# A nanobody against a helix-turn-helix regulator

The target was a helix-turn-helix transcriptional regulator from Enterobacterales.

Target sequence: MTAYELRLWRCGMGWTQERASEELGVSFPTYKRMELKRNGKLPATIPLTVEYATTTLTLKAMLQGFHQMNKAQVLIQLQQILSGDRNDT

Starting nanobody, numbered sequentially along the chain: EVQLVESGGGLVQPGGSLRLSCAASGFTDNFKYSSWVRQAPGKGLEWVATIIDNNGETDYVDSVKGRFTISRDNAKKSLYLQMNSLRAEDTAVYYCAKSYFYPRPSHFAYRGQGTLVTVSS

Computed backbone of the complex, before any changes:
Amino acid sequence: MTAYELRLWRCGMGWTQERASEELGVSFPTYKRMELKRNGKLPATIPLTVEYATTTLTLKAMLQGFHQMNKAQVLIQLQQILSGDRNDT
Amino acid sequence: EVQLVESGGGLVQPGGSLRLSCAASGFTDNFKYSSWVRQAPGKGLEWVATIIDNNGETDYVDSVKGRFTISRDNAKKSLYLQMNSLRAEDTAVYYCAKSYFYPRPSHFAYRGQGTLVTVSS
Repeated sequence: MTAYELRLWRCGMGWTQERASEELGVSFPTYKRMELKRNGKLPATIPLTVEYATTTLTLKAMLQGFHQMNKAQVLIQLQQILSGDRNDT
Repeated sequence: EVQLVESGGGLVQPGGSLRLSCAASGFTDNFKYSSWVRQAPGKGLEWVATIIDNNGETDYVDSVKGRFTISRDNAKKSLYLQMNSLRAEDTAVYYCAKSYFYPRPSHFAYRGQGTLVTVSS
């Protein structure tokens, strides 16, 4: 997961950086650092635990909208998100 | 049923401009992200730009920042990509896409058939 992917995720949830840090269980300064783009210099790699947490929070939000989605498309997205995310290069 | 139809592609010289359009129909779904992705000949899909449907925030791949502008018209249910200062490396089939998840190169479940942009002398 990249810093810009994390920013897009947070903005899609409609959250401030502070709210996102609370939902992820990380400090606000730590979260802010994860969203930084610095000419290829990142202070920290985004942890796998954070990536999994963003996936879980997204899935929880989707549960409220499942009745509006095509079942085949839901299965495709779930498969890509849950089973092979980090192995898809 | 959601349908996405891209248009506005064509042949343009380096330094030129094009405006791509995406007509969307059947959008009763709660998609959160509207995106442009592209596929250059013989290459994989590359994310280009995203606008977040709820608040209008945008982001771009670094190679197009300052040259491309994503926008939308909710009344016409349309998505646009203004492409300025085009380069040969921008040659690709351009797709619009809608998603529930944040945009990743491998996760464009709802996309149109594409519109070809060729940047050549």

All structures and binding outcomes described here were predicted by computation, and none was measured.

## 1. p.Asn55Trp and p.Tyr102Asn

With p.Asn55Trp in CDR2 and p.Tyr102Asn in CDR3, predicted affinity decreased relative to the starting design, which remained the reference. Asn55 had only grazed target Cys11, whereas Tyr102 had rested against target Met1, Glu5, Leu8 and Trp9. Losing that ring was a plausible cost, but the mutant could not be placed reliably, and the bulky tryptophan may have contributed.

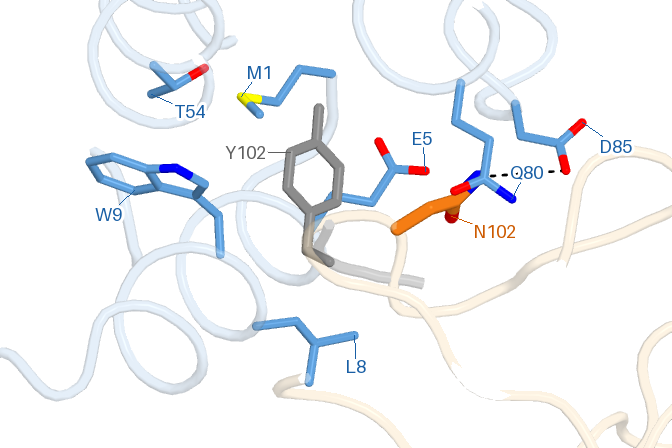
The p.Tyr102Asn site, with the old side chain gray, the new one orange and target residues, including Met1, Glu5, Leu8 and Trp9, blue. The close-ups each come from a single predicted structure, whose polar contacts are dashed; the text goes by what most predictions agree on, which may be fewer bonds.

## 2. p.Tyr100Phe and p.His107Asn

The CDR3 changes p.Tyr100Phe and p.His107Asn left predicted affinity about the same and were not kept. Without the hydroxyl, ring 100 still met target Met62 and Met69 and also reached Gln77, while binder Phe101 gained target Thr55. Asn107, however, lost the histidine's hydrogen bond to the target's Gln80 backbone. Gains and losses may have cancelled.

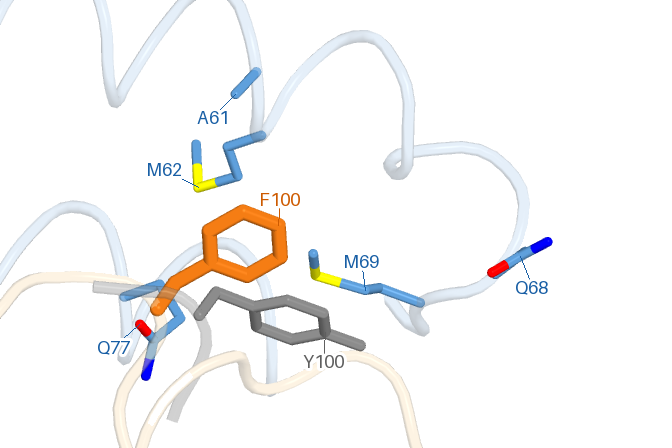
The change p.Tyr100Phe beside target Met62, Met69 and Gln77.

## 3. p.Lys32Gly and p.Arg104Ala

Predicted affinity held roughly steady after p.Lys32Gly in CDR1 and p.Arg104Ala in CDR3, so the reference stood. Either residue at position 32 merely brushed target Gly12. Alanine gave up the arginine's salt bridges to target Glu5 and Glu51, and the binder shifted, bringing Phe31 against target Ala61 and Phe101 against target Trp9. Those bridges appeared dispensable, or at least replaceable.

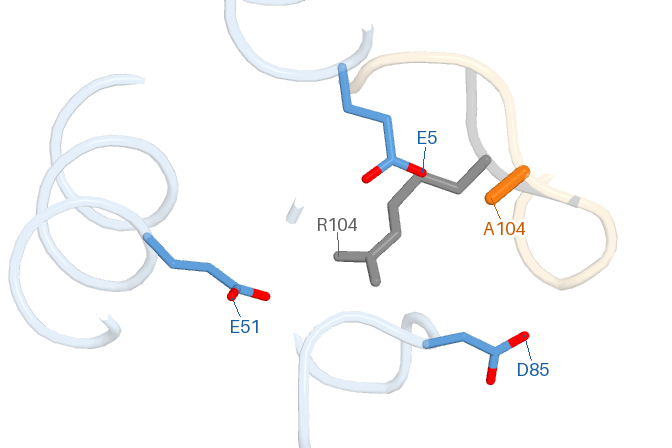
The change p.Arg104Ala with target Glu5, Glu51 and Asp85.

## 4. p.Tyr33Arg and p.Arg104Glu

Combining p.Tyr33Arg with p.Arg104Glu decreased predicted affinity. In CDR1, Tyr33 had lain against target Leu8 and Gly12 and hydrogen-bonded to the Leu8 backbone. The mutant had no dependable pose. Arginine may have suited that nonpolar patch poorly, or Glu104 may have been repelled by target Glu5 and Glu51.

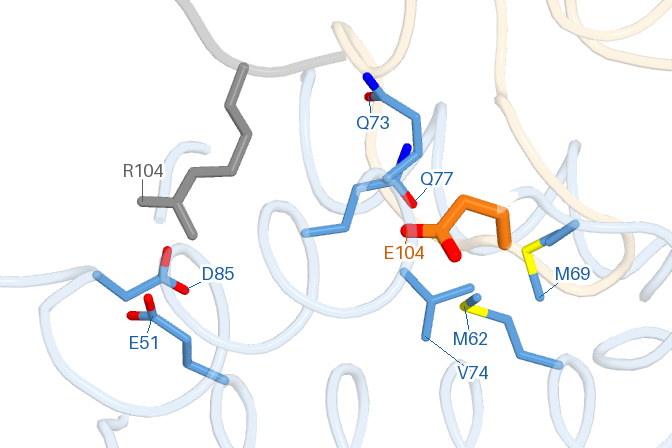
The change p.Arg104Glu, overlaid on the reference pose, with target Glu51, Gln77 and Asp85.

## 5. p.Tyr100Asn and p.Arg104His

The mutant carrying p.Tyr100Asn and p.Arg104His showed essentially unchanged predicted affinity and was set aside. It lacked both the ring that had covered target Met62 and Met69 and the arginine that had paired with target Glu5 and Glu51. Its placement was uncertain, so contacts could not explain this tolerance.

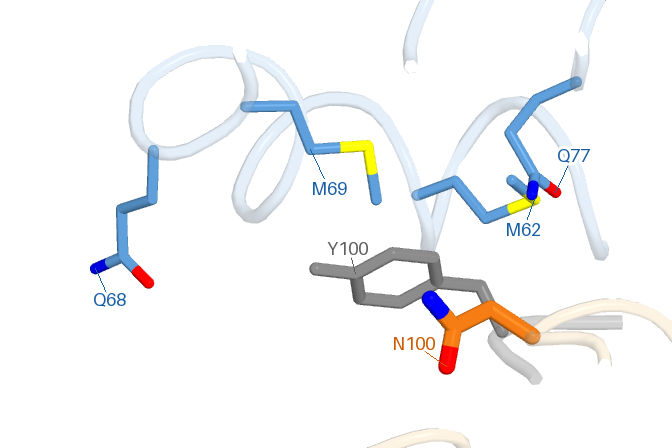
The change p.Tyr100Asn near target Met62, Gln68, Met69 and Gln77.

## 6. p.Ile52Trp and p.Tyr102Phe

Predicted affinity decreased when p.Ile52Trp in CDR2 accompanied p.Tyr102Phe. Ile52 had touched target Cys11, and Tyr102 the patch around target Leu8 and Trp9. No trustworthy pose emerged. Tryptophan may have been too large beside Cys11, although a role for the lost tyrosine hydroxyl could not be excluded.

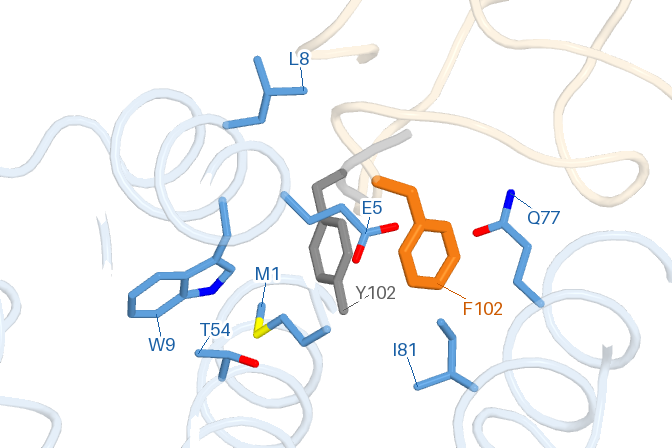
The change p.Tyr102Phe, superimposed on the reference pose, with target Met1, Glu5, Leu8 and Trp9.

## 7. p.Tyr100Phe and p.Phe101Tyr

Together, p.Tyr100Phe and p.Phe101Tyr increased predicted affinity, and this mutant became the reference. Phe100 retained target Met62 and Met69 and engaged Gln77, both by packing and through its own backbone. Tyr101 lay against target Trp9, Thr54, Thr55 and Thr58 and hydrogen-bonded to Thr54. Elsewhere, CDR1 and CDR2 gained contacts, while framework Trp47 left target Tyr4.

Threonines offer both methyl and hydroxyl groups, a natural match for tyrosine. Since p.Tyr100Phe had also appeared in the neutral mutant 2, Tyr101 seemed the likelier contributor, but neither change was tested alone.

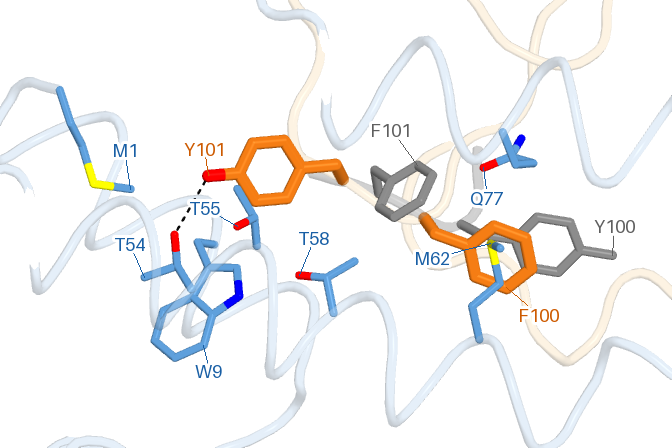
The changes p.Phe101Tyr and p.Tyr100Phe among target Trp9, Thr54, Thr58, Met62 and Gln77.

## 8. p.Lys32Asn and p.His107Asn

Adding p.Lys32Asn and p.His107Asn increased predicted affinity, and both were carried forward. Asn32 sat against target Gly12 as lysine had. Asn107 gave up the histidine's contacts with target Gly84 and Asp85 and bonded through its side chain to the Gln80 backbone. Binder Ser99 and the Tyr101 backbone also engaged Gln80, and Ile52 reached target Leu8. The smaller amide may have let CDR3 settle around Gln80, though it had not done so in mutant 2.

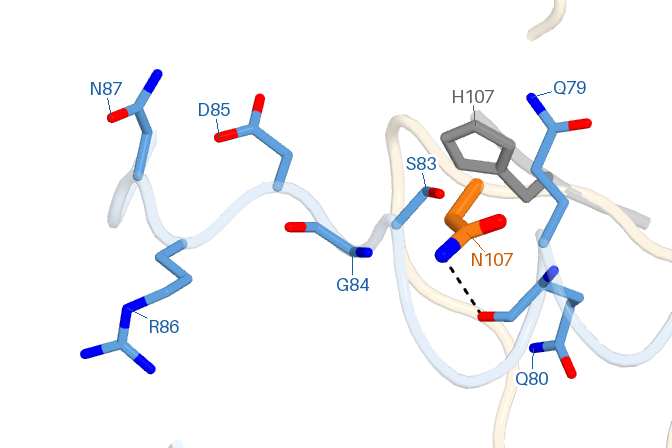
The change p.His107Asn beside target Gln80, Gly84 and Asp85.

## 9. p.Phe31Tyr and p.Glu57Leu

A large decrease in predicted affinity followed p.Phe31Tyr in CDR1 and p.Glu57Leu in CDR2. Phe31 had leaned on target Gln77, but tyrosine only skimmed Ile76, and other CDR1 contacts were lost. Leu57 touched target Cys11 but could not replace the glutamate's salt bridge to Arg7. Either loss could have mattered.

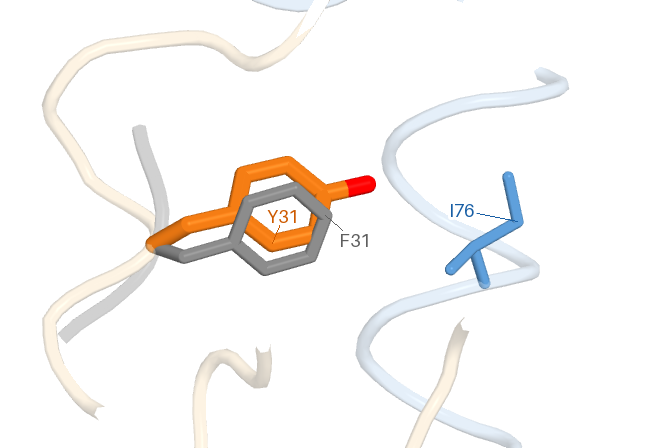
The change p.Phe31Tyr near target Ile76, with the old binder laid onto the new pose.

## 10. p.Asn55Ser and p.Glu57Leu

Pairing p.Asn55Ser with p.Glu57Leu decreased predicted affinity sharply. Position 55 stayed marginally in touch with target Cys11. Leu57 lost the bridge to target Arg7 and made only glancing contacts with Tyr4, Leu8 and Cys11, while CDR3 lost part of its hold on target Gln80. The missing charge pair, shared with mutant 9, was the probable cause.

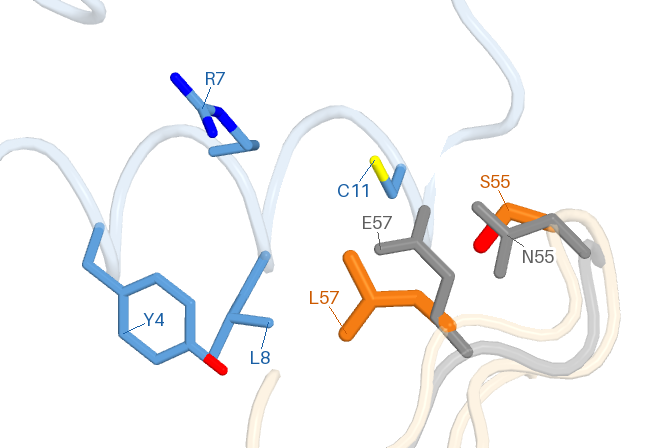
The changes p.Glu57Leu and p.Asn55Ser with target Tyr4, Arg7, Leu8 and Cys11.

## 11. p.Tyr102Thr and p.Phe108Tyr

After the CDR3 changes p.Tyr102Thr and p.Phe108Tyr, predicted affinity decreased greatly. Thr102 met target Arg86, abandoning the tyrosine's contacts with Met1, Glu5, Leu8 and Trp9 and its backbone bond to Gln80. Position 108, previously without a stable partner, scarcely reached target Gln80. As in mutant 1, a small polar residue seemed unable to stand in for ring 102.

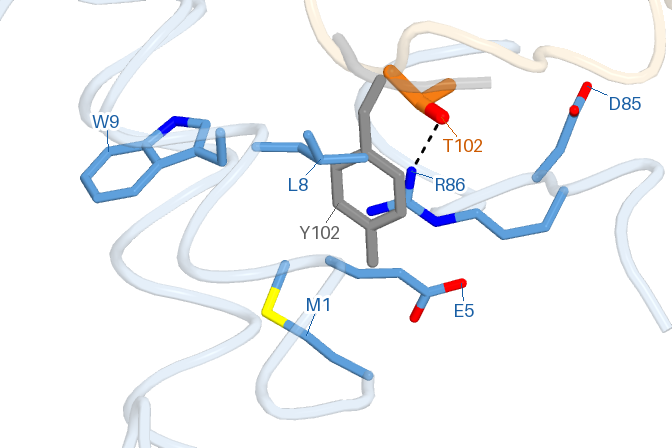
The change p.Tyr102Thr with target Met1, Glu5, Leu8, Trp9 and Arg86.

## 12. p.Ile52Met and p.Tyr101Phe

The changes p.Ile52Met and p.Tyr101Phe brought a steep decrease in predicted affinity. Ile52 had fitted against target Leu8 and Cys11, and the Tyr101 hydroxyl had bonded to target Thr54. Removing that hydroxyl may have been costly, as may exchanging a branched side chain for a longer, flexible one. With no reliable pose, both explanations remained tentative.

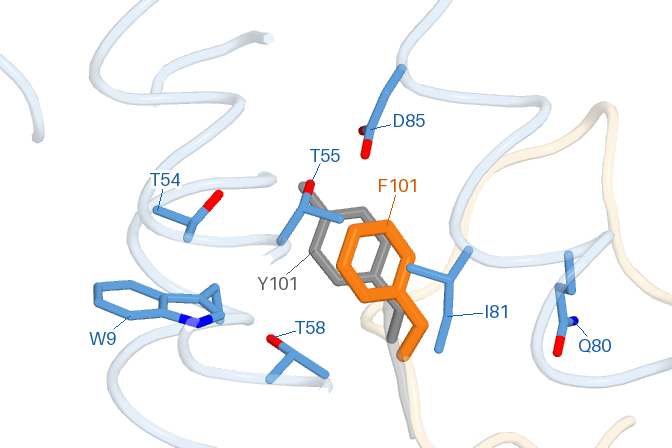
The change p.Tyr101Phe among target Trp9, Thr54, Thr55, Thr58 and Ile81.

## 13. p.Asp59Arg and p.Phe108Leu

Predicted affinity increased with p.Asp59Arg in CDR2 and p.Phe108Leu in CDR3, making this mutant the reference. Arg59 preserved the aspartate's hydrogen bond to target Tyr4 and also lay against that residue, as a long side chain with a flat guanidinium group can. Neither residue at 108 had a lasting target contact. The added packing offered an explanation, though Leu108 could have acted indirectly.

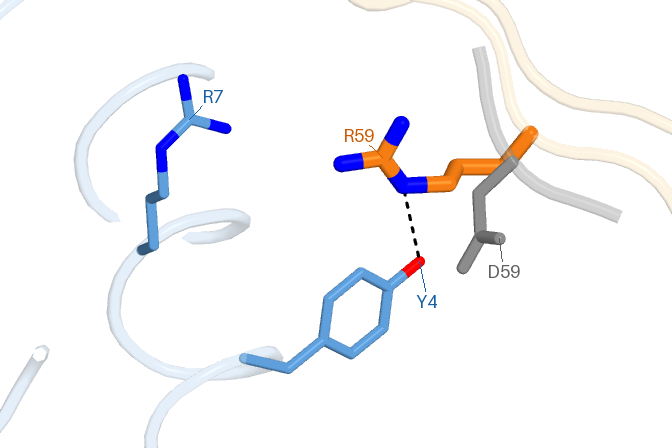
The change p.Asp59Arg beside target Tyr4 and Arg7.

## 14. p.Ile52Val and p.Ser106Glu

Introducing p.Ile52Val and p.Ser106Glu decreased predicted affinity. The shorter valine kept target Cys11 but no longer reached Leu8. In CDR3, Ser106 had hydrogen-bonded to the target's Gly84 backbone, whereas glutamate found no steady partner. Each change removed a contact, so both may have contributed.

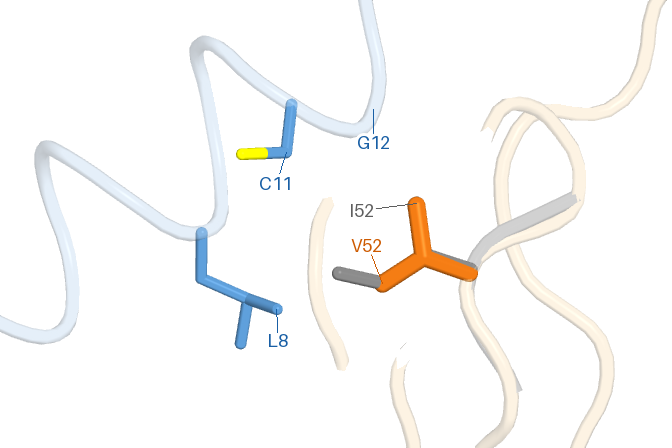
The change p.Ile52Val near target Leu8, Cys11 and Gly12.

## 15. p.Asn55Ser and p.Glu57Leu

Repeated on the reference bearing Arg59, p.Asn55Ser and p.Glu57Leu decreased predicted affinity markedly. Ser55, like asparagine, hardly met target Cys11. Leu57 now rested against target Arg7 and Cys11, but the salt bridge was gone, as was the hydrogen bond from binder Arg59 to target Tyr4. Nonpolar contact apparently could not substitute for a complementary charge.

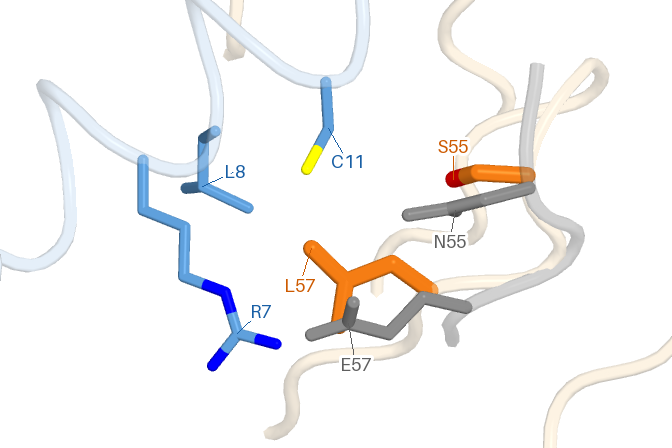
The changes p.Glu57Leu and p.Asn55Ser beside target Arg7, Leu8 and Cys11.

## 16. p.Asn32Ser and p.Pro105Asn

With p.Asn32Ser in CDR1 and p.Pro105Asn in CDR3, predicted affinity decreased. Ser32 stayed against target Gly12 and added a hydrogen bond to its backbone, while position 105 lost only a faint contact with target Asp85. These contacts did not account for the result; proline may have helped hold the loop in shape.

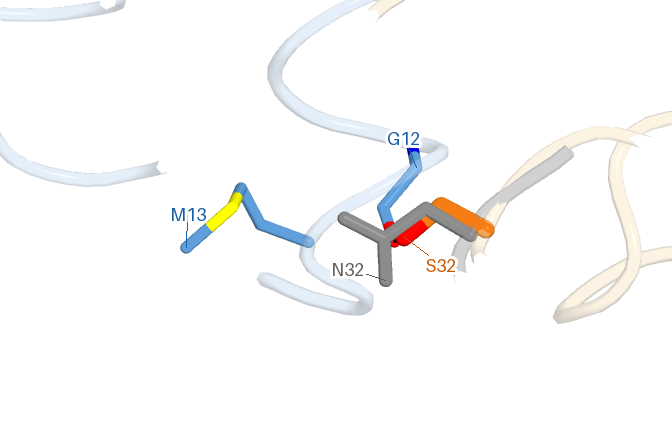
The change p.Asn32Ser with target Gly12 and Met13.

## The resulting design and the target's preferences

Mutant 13 was the best overall, with predicted affinity far above that of the start and an interface modelled with moderate confidence. It carried p.Lys32Asn, p.Asp59Arg, p.Tyr100Phe, p.Phe101Tyr, p.His107Asn and p.Phe108Leu.

Final sequence: EVQLVESGGGLVQPGGSLRLSCAASGFTDNFNYSSWVRQAPGKGLEWVATIIDNNGETRYVDSVKGRFTISRDNAKKSLYLQMNSLRAEDTAVYYCAKSFYYPRPSNLAYRGQGTLVTVSS

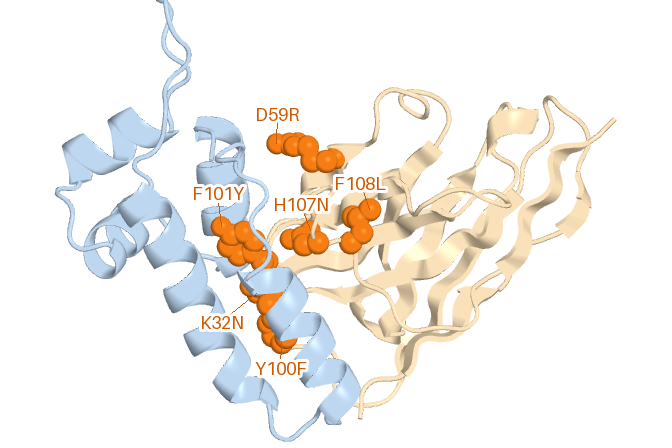
The whole final complex, with the target pale blue, the binder pale orange and side chains that differ from the start as orange spheres.

Because the changes came in pairs, preferences at single positions remained inferences. The predictions favored an aromatic core in CDR3: Phe100 against target Met62 and Met69, Tyr101 bonding to target Thr54, and Tyr102 covering target Leu8 and Trp9. Nearby, they favored the small polar Ser106 and Asn107, which bonded to the target backbone at Gly84 and Gln80. Along the target's first helix, they favored Tyr33 over Leu8 and Gly12, Ile52 spanning Leu8 and Cys11, acidic Glu57 opposite Arg7, and Arg59 against Tyr4.

The salt bridges from binder position 104 appeared optional, although a mutant with glutamate there fared worse. The predictions argued most consistently against leucine in place of binder Glu57, small polar residues at 102, and larger, smaller or more flexible replacements for Ile52.